# Antibody Fv variants against Bacillus subtilis YqgV

The target is YqgV, a UPF0045 family protein from Bacillus subtilis. The site is a largely helical surface with an adjoining loop and strand residues, mixing hydrophobic and charged side chains.

Target sequence: MAIADVTIIPIGTETPSVSAYVADVQKILEGYQAEGKIKYQLTPMNTLIEGELSDLFAVIQAIHEAPFQKGLHRVATNIRIDDRRDKKTTLESKIESVNKHLQP

Starting Fv: VH: QITLKESGPTLVKPTQTLTLTCTFSGFSHPFSFYTISWIRQPPGKALEWLALIIWEDSKRNNPSLKSRLTVTKDTSKNQVVLTMTNMDPVDTATYYCARFDFIELRQYWGQGTLVTVSS VL: DIQMTQSPSSLSTSVGDRVTITCRASQGINKQLAWYQQKPGKAPKLLIYEASKLQSGVASRFSGSGSGTDFTFTISSLQPEDVATYFCQQHYVNQHTFGQGTKLEIK

Co-folded model of the target and the binder:
Amino acid sequence: MAIADVTIIPIGTETPSVSAYVADVQKILEGYQAEGKIKYQLTPMNTLIEGELSDLFAVIQAIHEAPFQKGLHRVATNIRIDDRRDKKTTLESKIESVNKHLQP
Amino acid sequence: QITLKESGPTLVKPTQTLTLTCTFSGFSHPFSFYTISWIRQPPGKALEWLALIIWEDSKRNNPSLKSRLTVTKDTSKNQVVLTMTNMDPVDTATYYCARFDFIELRQYWGQGTLVTVSS
Amino acid sequence: DIQMTQSPSSLSTSVGDRVTITCRASQGINKQLAWYQQKPGKAPKLLIYEASKLQSGVASRFSGSGSGTDFTFTISSLQPEDVATYFCQQHYVNQHTFGQGTKLEIK
């Protein structure tokens, strides 16, 4: 199990409405969570995703791709992965630990 | 109109391999985000989840049946195929496929197909 | 393996009554619980996902609540067309275990 910190940055949009792209990203995250593949949490600055490493990359690829389906031509995505394999932790303790390290 | 239909044999003998196909239509998106699940229901009994496949080809099998189950998809035909080996009379059930669409957050079901396993 | 226990196994009540069905998980499943309706001879229909979120097109008289191990499904005012068997399903981690079902009838 690993935790990813992901930010999707649409580039080159002159329109004031980016809400459709954000809504699709959230729906995709919701779908993966509903299937039990990940847990996710929206924060003011980013999205935290917990899951198996291969599932995290699949989800990240999906949410990166979604804006292109709405006609956008350029997306930048920042990804940070914390993958600790020397200690067993609970889901809550992993999320709490990441939140403490990500906050000032 | 989104539709799903299960197809395959309705009678199999013990030890044989069952192959069921789920065919979907009415989806016109070039990129679709979904899960296809297989569920069965023995006559008069509870639903039992068998397996799933997600649009990006990730898969999960019910742990109690995992060595018997294979799920694959053929995107060009809009099909998902379930293979279940070593069939036994206790596997007699109605077999359903279902699609959960991530954008609509809505689930669609086939009508189901009864598979009888008897010698 | 996560076991799901529904209560009651059957229920008979009157049109207009409030119906409550409960589902208990053998371990914590956060909010990863769905409720299904199945009418005789028909495929199941998803009503509620993630414990409390209604699927699009589902009547507002249906609702769900709960988190962790204890979950509740409610029909605020029973209608004749609600005669069915209701199932909970957990979809936490790699298993999608169903409850045994609750058969709902009208007196």

All structures and binding effects described here are computed, not measured. Binder residues are marked HC (heavy chain) or LC (light chain) and numbered sequentially along each chain; unmarked residues belong to the target. Each mutant is built on, and compared with, the best design so far.

## Mutant 1: LC V93T

LC V93, in CDR-L3, only grazes E35 and G36. Predicted affinity falls with the swap. Threonine makes no lasting contact and HC F33 loses its packing on Q69, but these small changes do not clearly explain the drop.

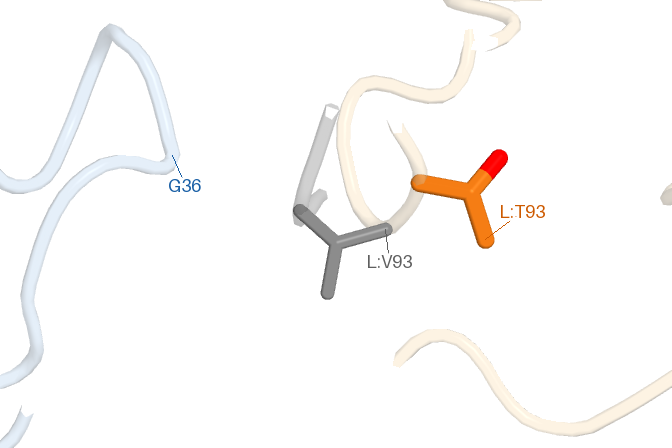
LC V93T beside target G36, with the old side chain gray, the new one orange and the target blue. Each close-up shows one of several predicted models, with close polar atoms joined by dashes; the description keeps to bonds found in a majority of the models.

## Mutant 2: HC R60Y + HC F102K + LC E50Y + LC H91Y

HC R60 pairs with D55, HC F102 covers G31, Y32 and E35, LC E50 lies near E30, and LC H91 hydrogen-bonds to the A34 backbone. The combination is computed to be strongly unfavorable. No reliable pose emerges. Putting a charge in place of the HC F102 ring may contribute, though no swap is isolated.

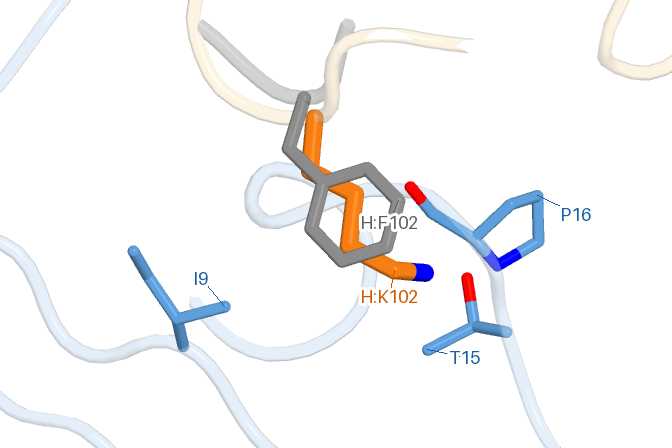
HC F102K with target I9, T15 and P16, the earlier binder superimposed.

## Mutant 3: HC R60K

In CDR-H2, HC R60 rests against the like-charged K37 and forms a salt bridge with D55. Predicted affinity is essentially unchanged, and the swap is not kept. Lysine stays against K37 without the bridge, which may matter little or be offset by new light-chain contacts with A34.

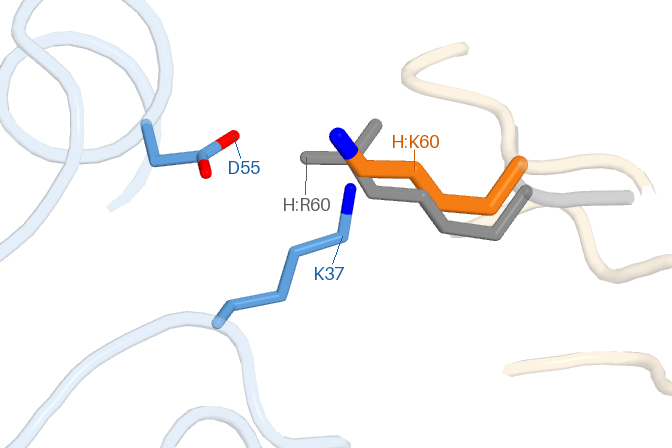
HC R60K with target K37 and D55.

## Mutant 4: HC F31L + HC F33V + HC W55S + LC N30D

HC F31 touches Q69, HC F33 spans I28, A62 and Q69, HC W55 meets Y32 and A62, and LC N30 brushes K39. Predicted affinity falls sharply. The binder cannot be placed with confidence, plausibly because so much aromatic surface is removed at once.

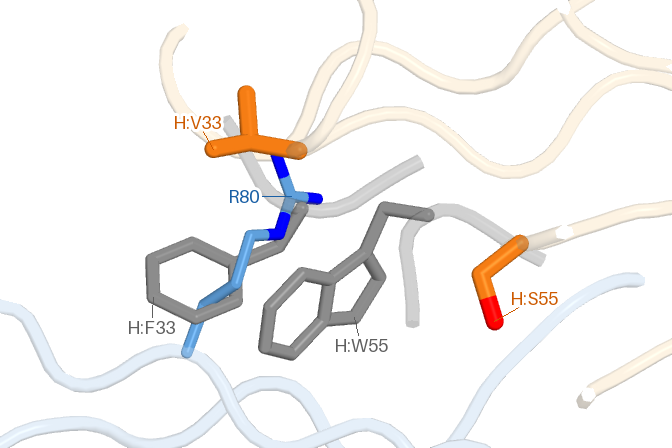
HC F33V + HC W55S with target R80, the earlier binder superimposed.

## Mutant 5: HC F31K + HC F33D + HC F102N + LC V93T

The three phenylalanines together cover I28, G31, Y32, E35, A62 and Q69, while LC V93 skims E35 and G36. These swaps are computed to be highly unfavorable. The pose is uncertain, but polar and charged groups are probably poor substitutes for rings lying on helices.

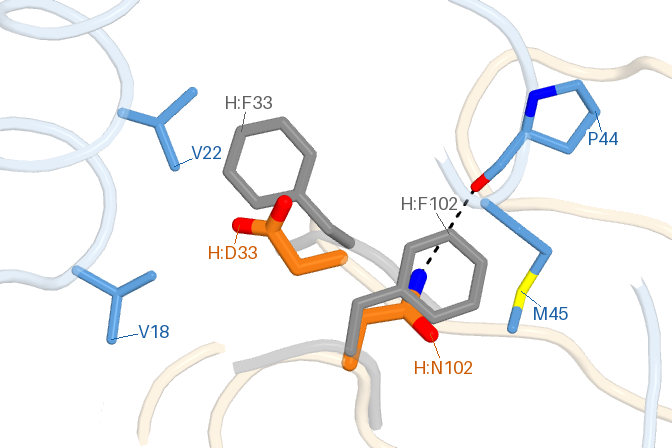
HC F102N + HC F33D with target V18, V22, P44 and M45, the earlier binder superimposed.

## Mutant 6: HC W55Y + HC F102N + LC N30E + LC H96K

HC W55 and HC F102 both engage Y32, LC N30 is just within reach of K39, and LC H96 bonds to the E35 backbone. Predicted affinity falls steeply. Without a dependable pose, disruption around Y32 is only a possible cause.

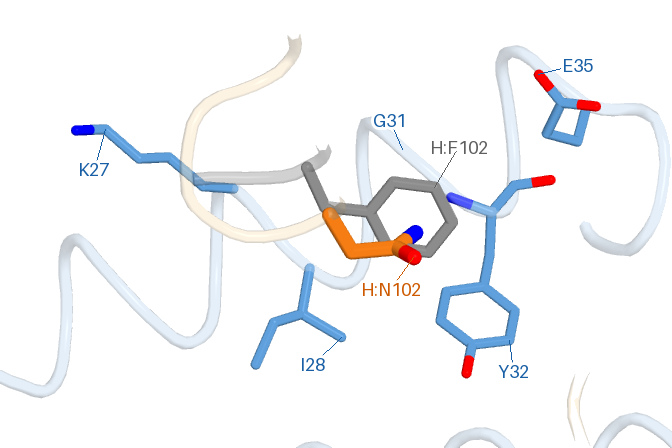
HC F102N with target K27, I28, G31, Y32 and E35.

## Mutant 7: HC F31L

HC F31, in CDR-H1, leans on Q69 and hydrogen-bonds to it through its own backbone. The swap is computed to be very unfavorable. No trustworthy pose remains. Since leucine is also hydrophobic, the ring's size or flatness seems to matter.

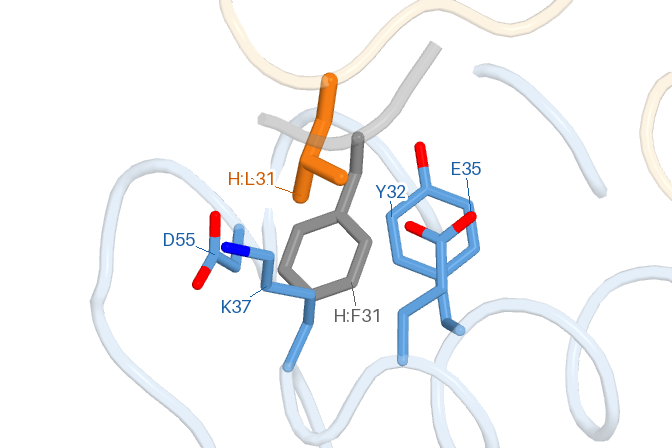
HC F31L with target Y32, E35, K37 and D55, the earlier binder superimposed.

## Mutant 8: HC W55L

HC W55, in CDR-H2, hydrogen-bonds to Y32 and sits against A62. Predicted affinity falls by a wide margin. The new contacts are uncertain, but leucine lacks both the indole's hydrogen-bond donor and its broad face, and either could account for the loss.

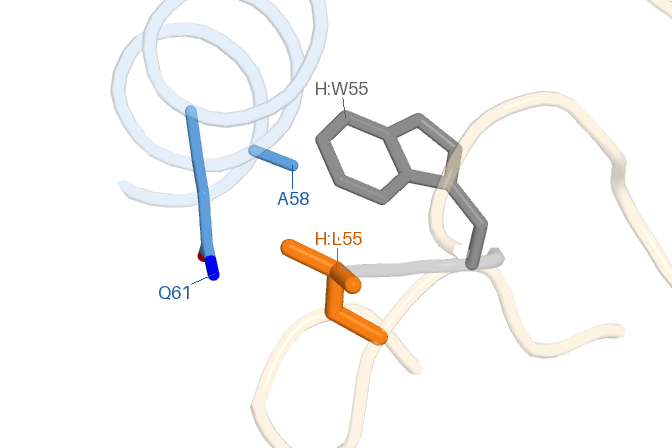
HC W55L with target A58 and Q61, the earlier binder superimposed.

## Mutant 9: HC I54F

HC I54, also in CDR-H2, lies against Y32 and K37. Predicted affinity rises greatly, and the swap is carried forward. Phenylalanine keeps both contacts and reaches E35. Nearby, HC T35 gains a hydrogen bond to E35 and HC E56 a salt bridge to K37. The larger ring probably fills spare room and helps seat its polar neighbors.

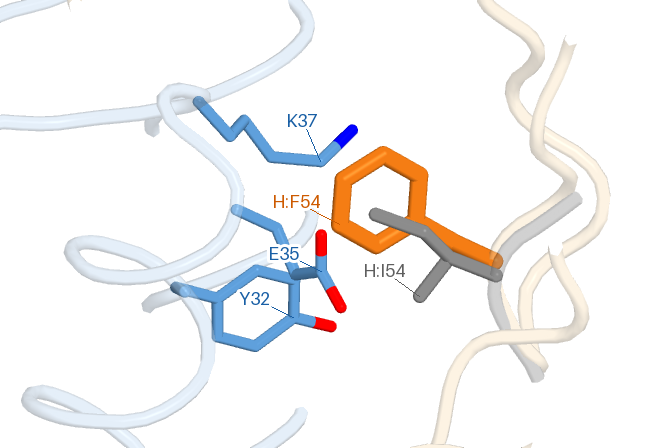
HC I54F with target Y32, E35 and K37.

## Mutant 10: HC F33W + HC T35N + HC F100Y + LC E50S

HC F33 contacts I28, A62, A66 and Q69, HC T35 bonds to E35, HC F100 covers A34 and E35, and LC E50 bonds to Q33. The set is computed to be strongly unfavorable. HC W33 loses A62 and LC S50 loses Q33, while HC N35 and HC Y100 retain their partners. Most contacts survive, so they explain the large drop poorly.

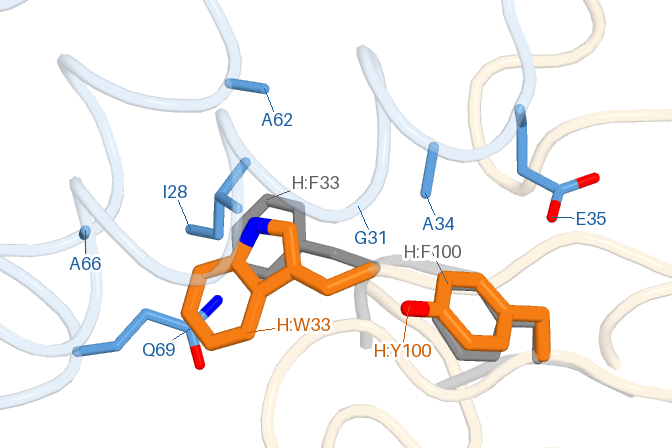
HC F33W + HC F100Y with target I28, G31, A34, E35, A62, A66 and Q69.

## Mutant 11: HC F102T + HC I103R

In CDR-H3, HC F102 stretches across I28, G31, Y32 and E35, and HC I103 touches I28. Predicted affinity falls sharply. HC T102 reaches only G31 and Y32, while HC R103 adds D24 and a hydrogen bond to Q69. The lost ring packing, or a charge beside I28, likely outweighs those gains.

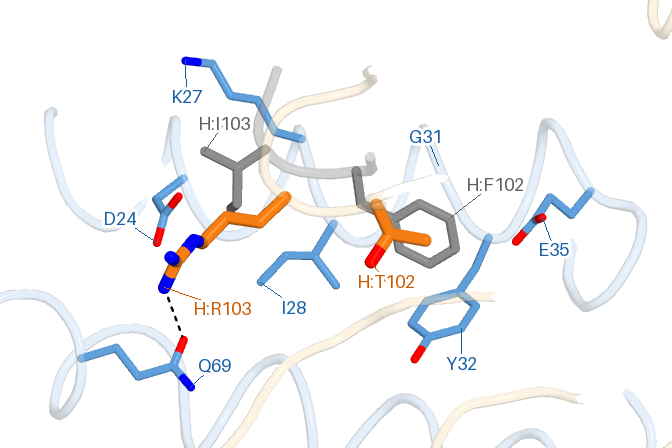
HC F102T + HC I103R with target D24, I28, G31, Y32, E35 and Q69.

## Mutant 12: HC F33V + LC H91R

HC F33 lies among I28, A62, A66 and Q69; LC H91, in CDR-L3, touches A34 and bonds to its backbone. The pair is computed to be favorable, and both swaps are kept. HC V33 retains only I28, while HC F31 picks up A66. LC R91 preserves the backbone bond and adds a salt bridge to E35, a plausible source of the gain, although the swaps are not separated.

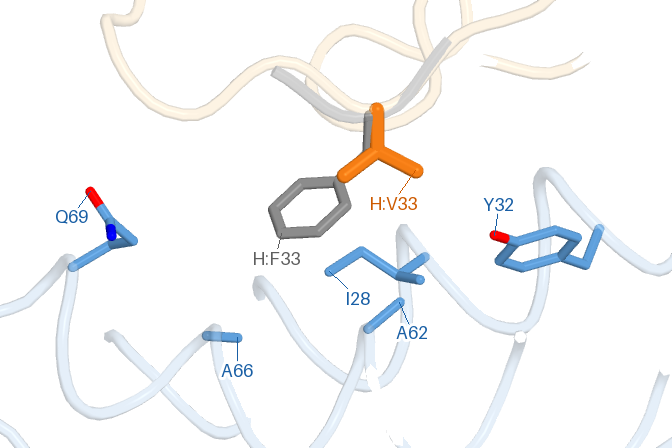
HC F33V with target I28, Y32, A62, A66 and Q69.

## Mutant 13: HC V33Y + HC F54R + HC E56M + LC R91L

HC V33 touches I28, HC F54 covers Y32, E35 and K37, HC E56 bonds to Y32 and K37, and LC R91 pairs with E35. Predicted affinity falls heavily. The pose shifts, and HC M56 and LC L91 cannot keep the salt bridges. HC Y33 bonds to D24, and HC R54 pairs with E35 but sits near K37. Poorer charge matching is a likely contributor.

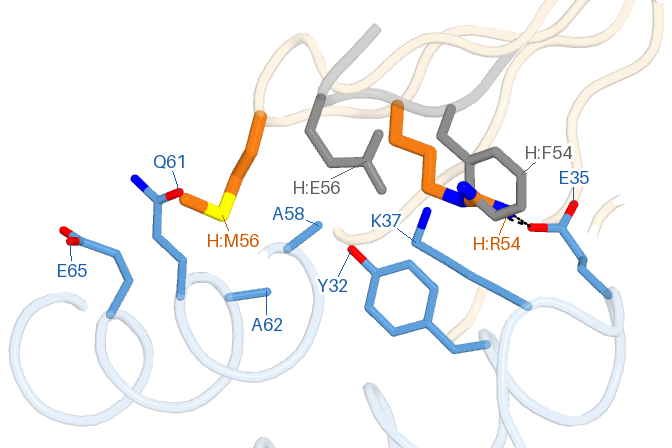
HC F54R + HC E56M with target Y32, E35, K37, A62 and E65.

## Mutant 14: HC I103L + LC N30D + LC R91K + LC V93R

HC I103 contacts D24 and I28, and LC R91 holds A34 and E35. LC N30 only brushes K39, as LC V93 does E35 and G36. Predicted affinity rises slightly, making this the best design so far. HC L103 adds a backbone hydrogen bond to K27, and LC K91 keeps the E35 bridge but not the A34 bond. LC D30 pairs with K39, and LC R93 with target E50. The new bridges may add little because water competes for charges at an interface's edge.

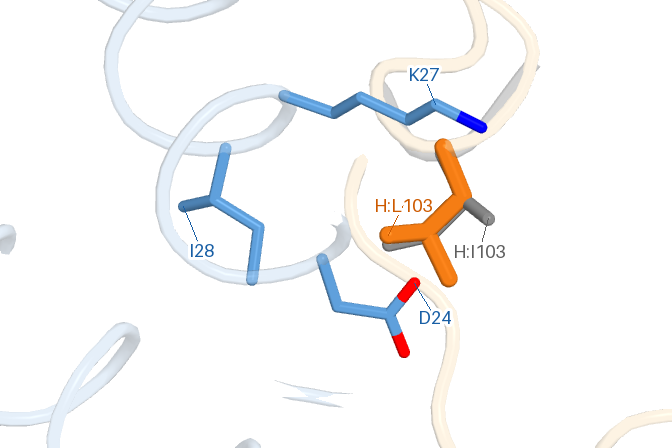
HC I103L with target D24, K27 and I28.

## Mutant 15: LC Q32G

LC Q32, in CDR-L1, hydrogen-bonds to the backbones of Q33 and I38. The swap is computed to be roughly neutral and is not retained. Glycine has no persistent contact, suggesting that those bonds bring little net benefit.

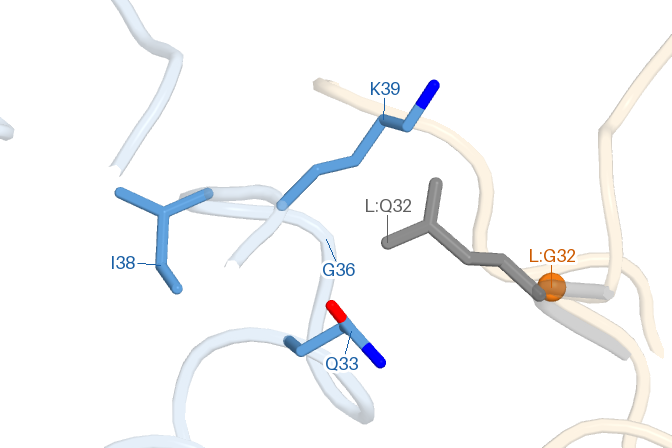
LC Q32G with target Q33, G36, I38 and K39.

## Mutant 16: HC H29K + LC Q32N

HC H29, in CDR-H1, scarcely reaches Q69, while LC Q32 bonds to Q33 and I38. Predicted affinity holds about level, and neither swap is kept. HC K29 approaches the like-charged K70, and the shorter LC N32 bonds only to Q33. Both positions appear tolerant.

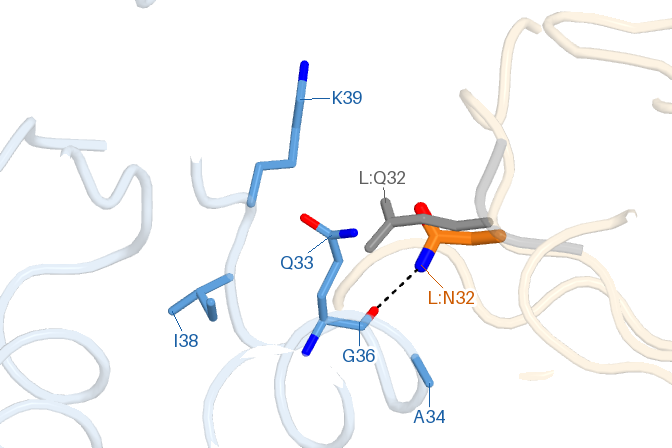
LC Q32N with target Q33, A34, G36, I38 and K39.

## Mutant 17: HC L52D + HC F102I + LC Y49L + LC H96N

HC L52 grazes E35, HC F102 presses against it and LC H96 bonds to its backbone; the framework residue LC Y49 rests on E30. Together the swaps are computed to be unfavorable. HC D52 brings a negative charge near E35, HC I102 and LC N96 let go of that residue, and LC L49 leaves E30. A poorer environment for E35 may underlie the fall.

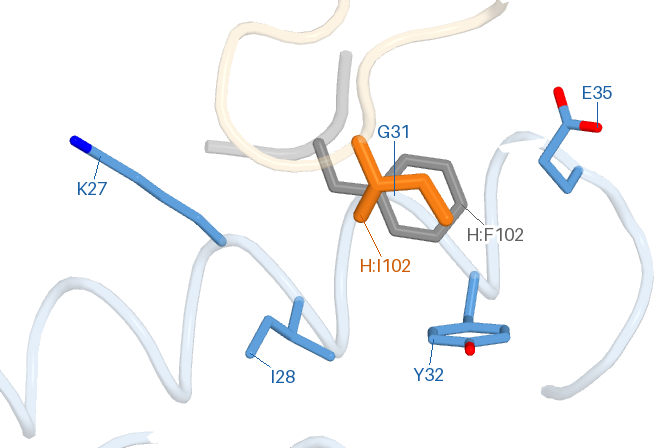
HC F102I with target K27, I28, G31, Y32 and E35.

## Mutant 18: HC S58W + LC Y49R

HC S58, in CDR-H2, hydrogen-bonds to K37, and LC Y49 lies against E30. Predicted affinity falls slightly. HC W58 leans on K37 and bonds to D55, and LC R49 pairs with E30. Contacts lost elsewhere, with K27 and I38, may cancel these additions.

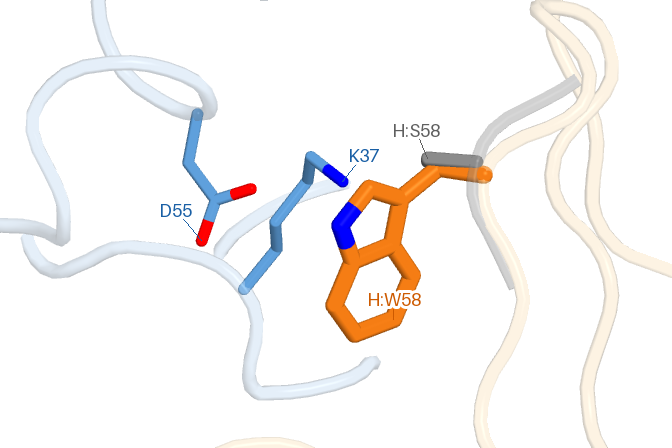
HC S58W with target K37 and D55.

## The final design and what the target favors

Mutant 14 is the overall best, with predicted affinity far above the start. It carries HC F33V + HC I54F + HC I103L + LC N30D + LC H91K + LC V93R.

Final Fv: VH: QITLKESGPTLVKPTQTLTLTCTFSGFSHPFSVYTISWIRQPPGKALEWLALIFWEDSKRNNPSLKSRLTVTKDTSKNQVVLTMTNMDPVDTATYYCARFDFLELRQYWGQGTLVTVSS VL: DIQMTQSPSSLSTSVGDRVTITCRASQGIDKQLAWYQQKPGKAPKLLIYEASKLQSGVASRFSGSGSGTDFTFTISSLQPEDVATYFCQQKYRNQHTFGQGTKLEIK

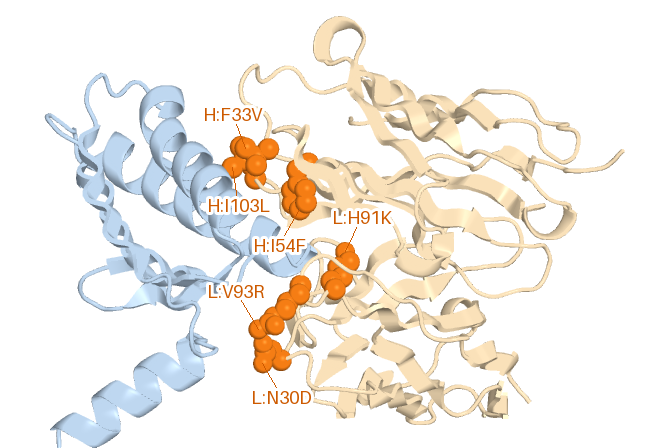
The final complex, with the target pale blue, the binder pale orange and side chains that differ from the start as orange spheres.

The predictions favor aromatic packing on the helices and around Y32. Single swaps support phenylalanine at HC 31 and HC 54 and tryptophan at HC 55. Phenylalanine at HC 102 also looks important, though that evidence comes only from combinations. Aliphatic side chains suffice at HC 33 and HC 103.

Around this core, the favored designs match the target's charges. E35 is met by a positive residue at LC 91 and a hydrogen bond from HC T35, and K37 by HC E56. An acid at LC 30 and a base at LC 93 may help a little, while LC 32 tolerates smaller residues and HC 60 accepts lysine.

The predictions argue against replacing the core rings with smaller or charged groups and, less directly, against placing like charges beside E35 or K37.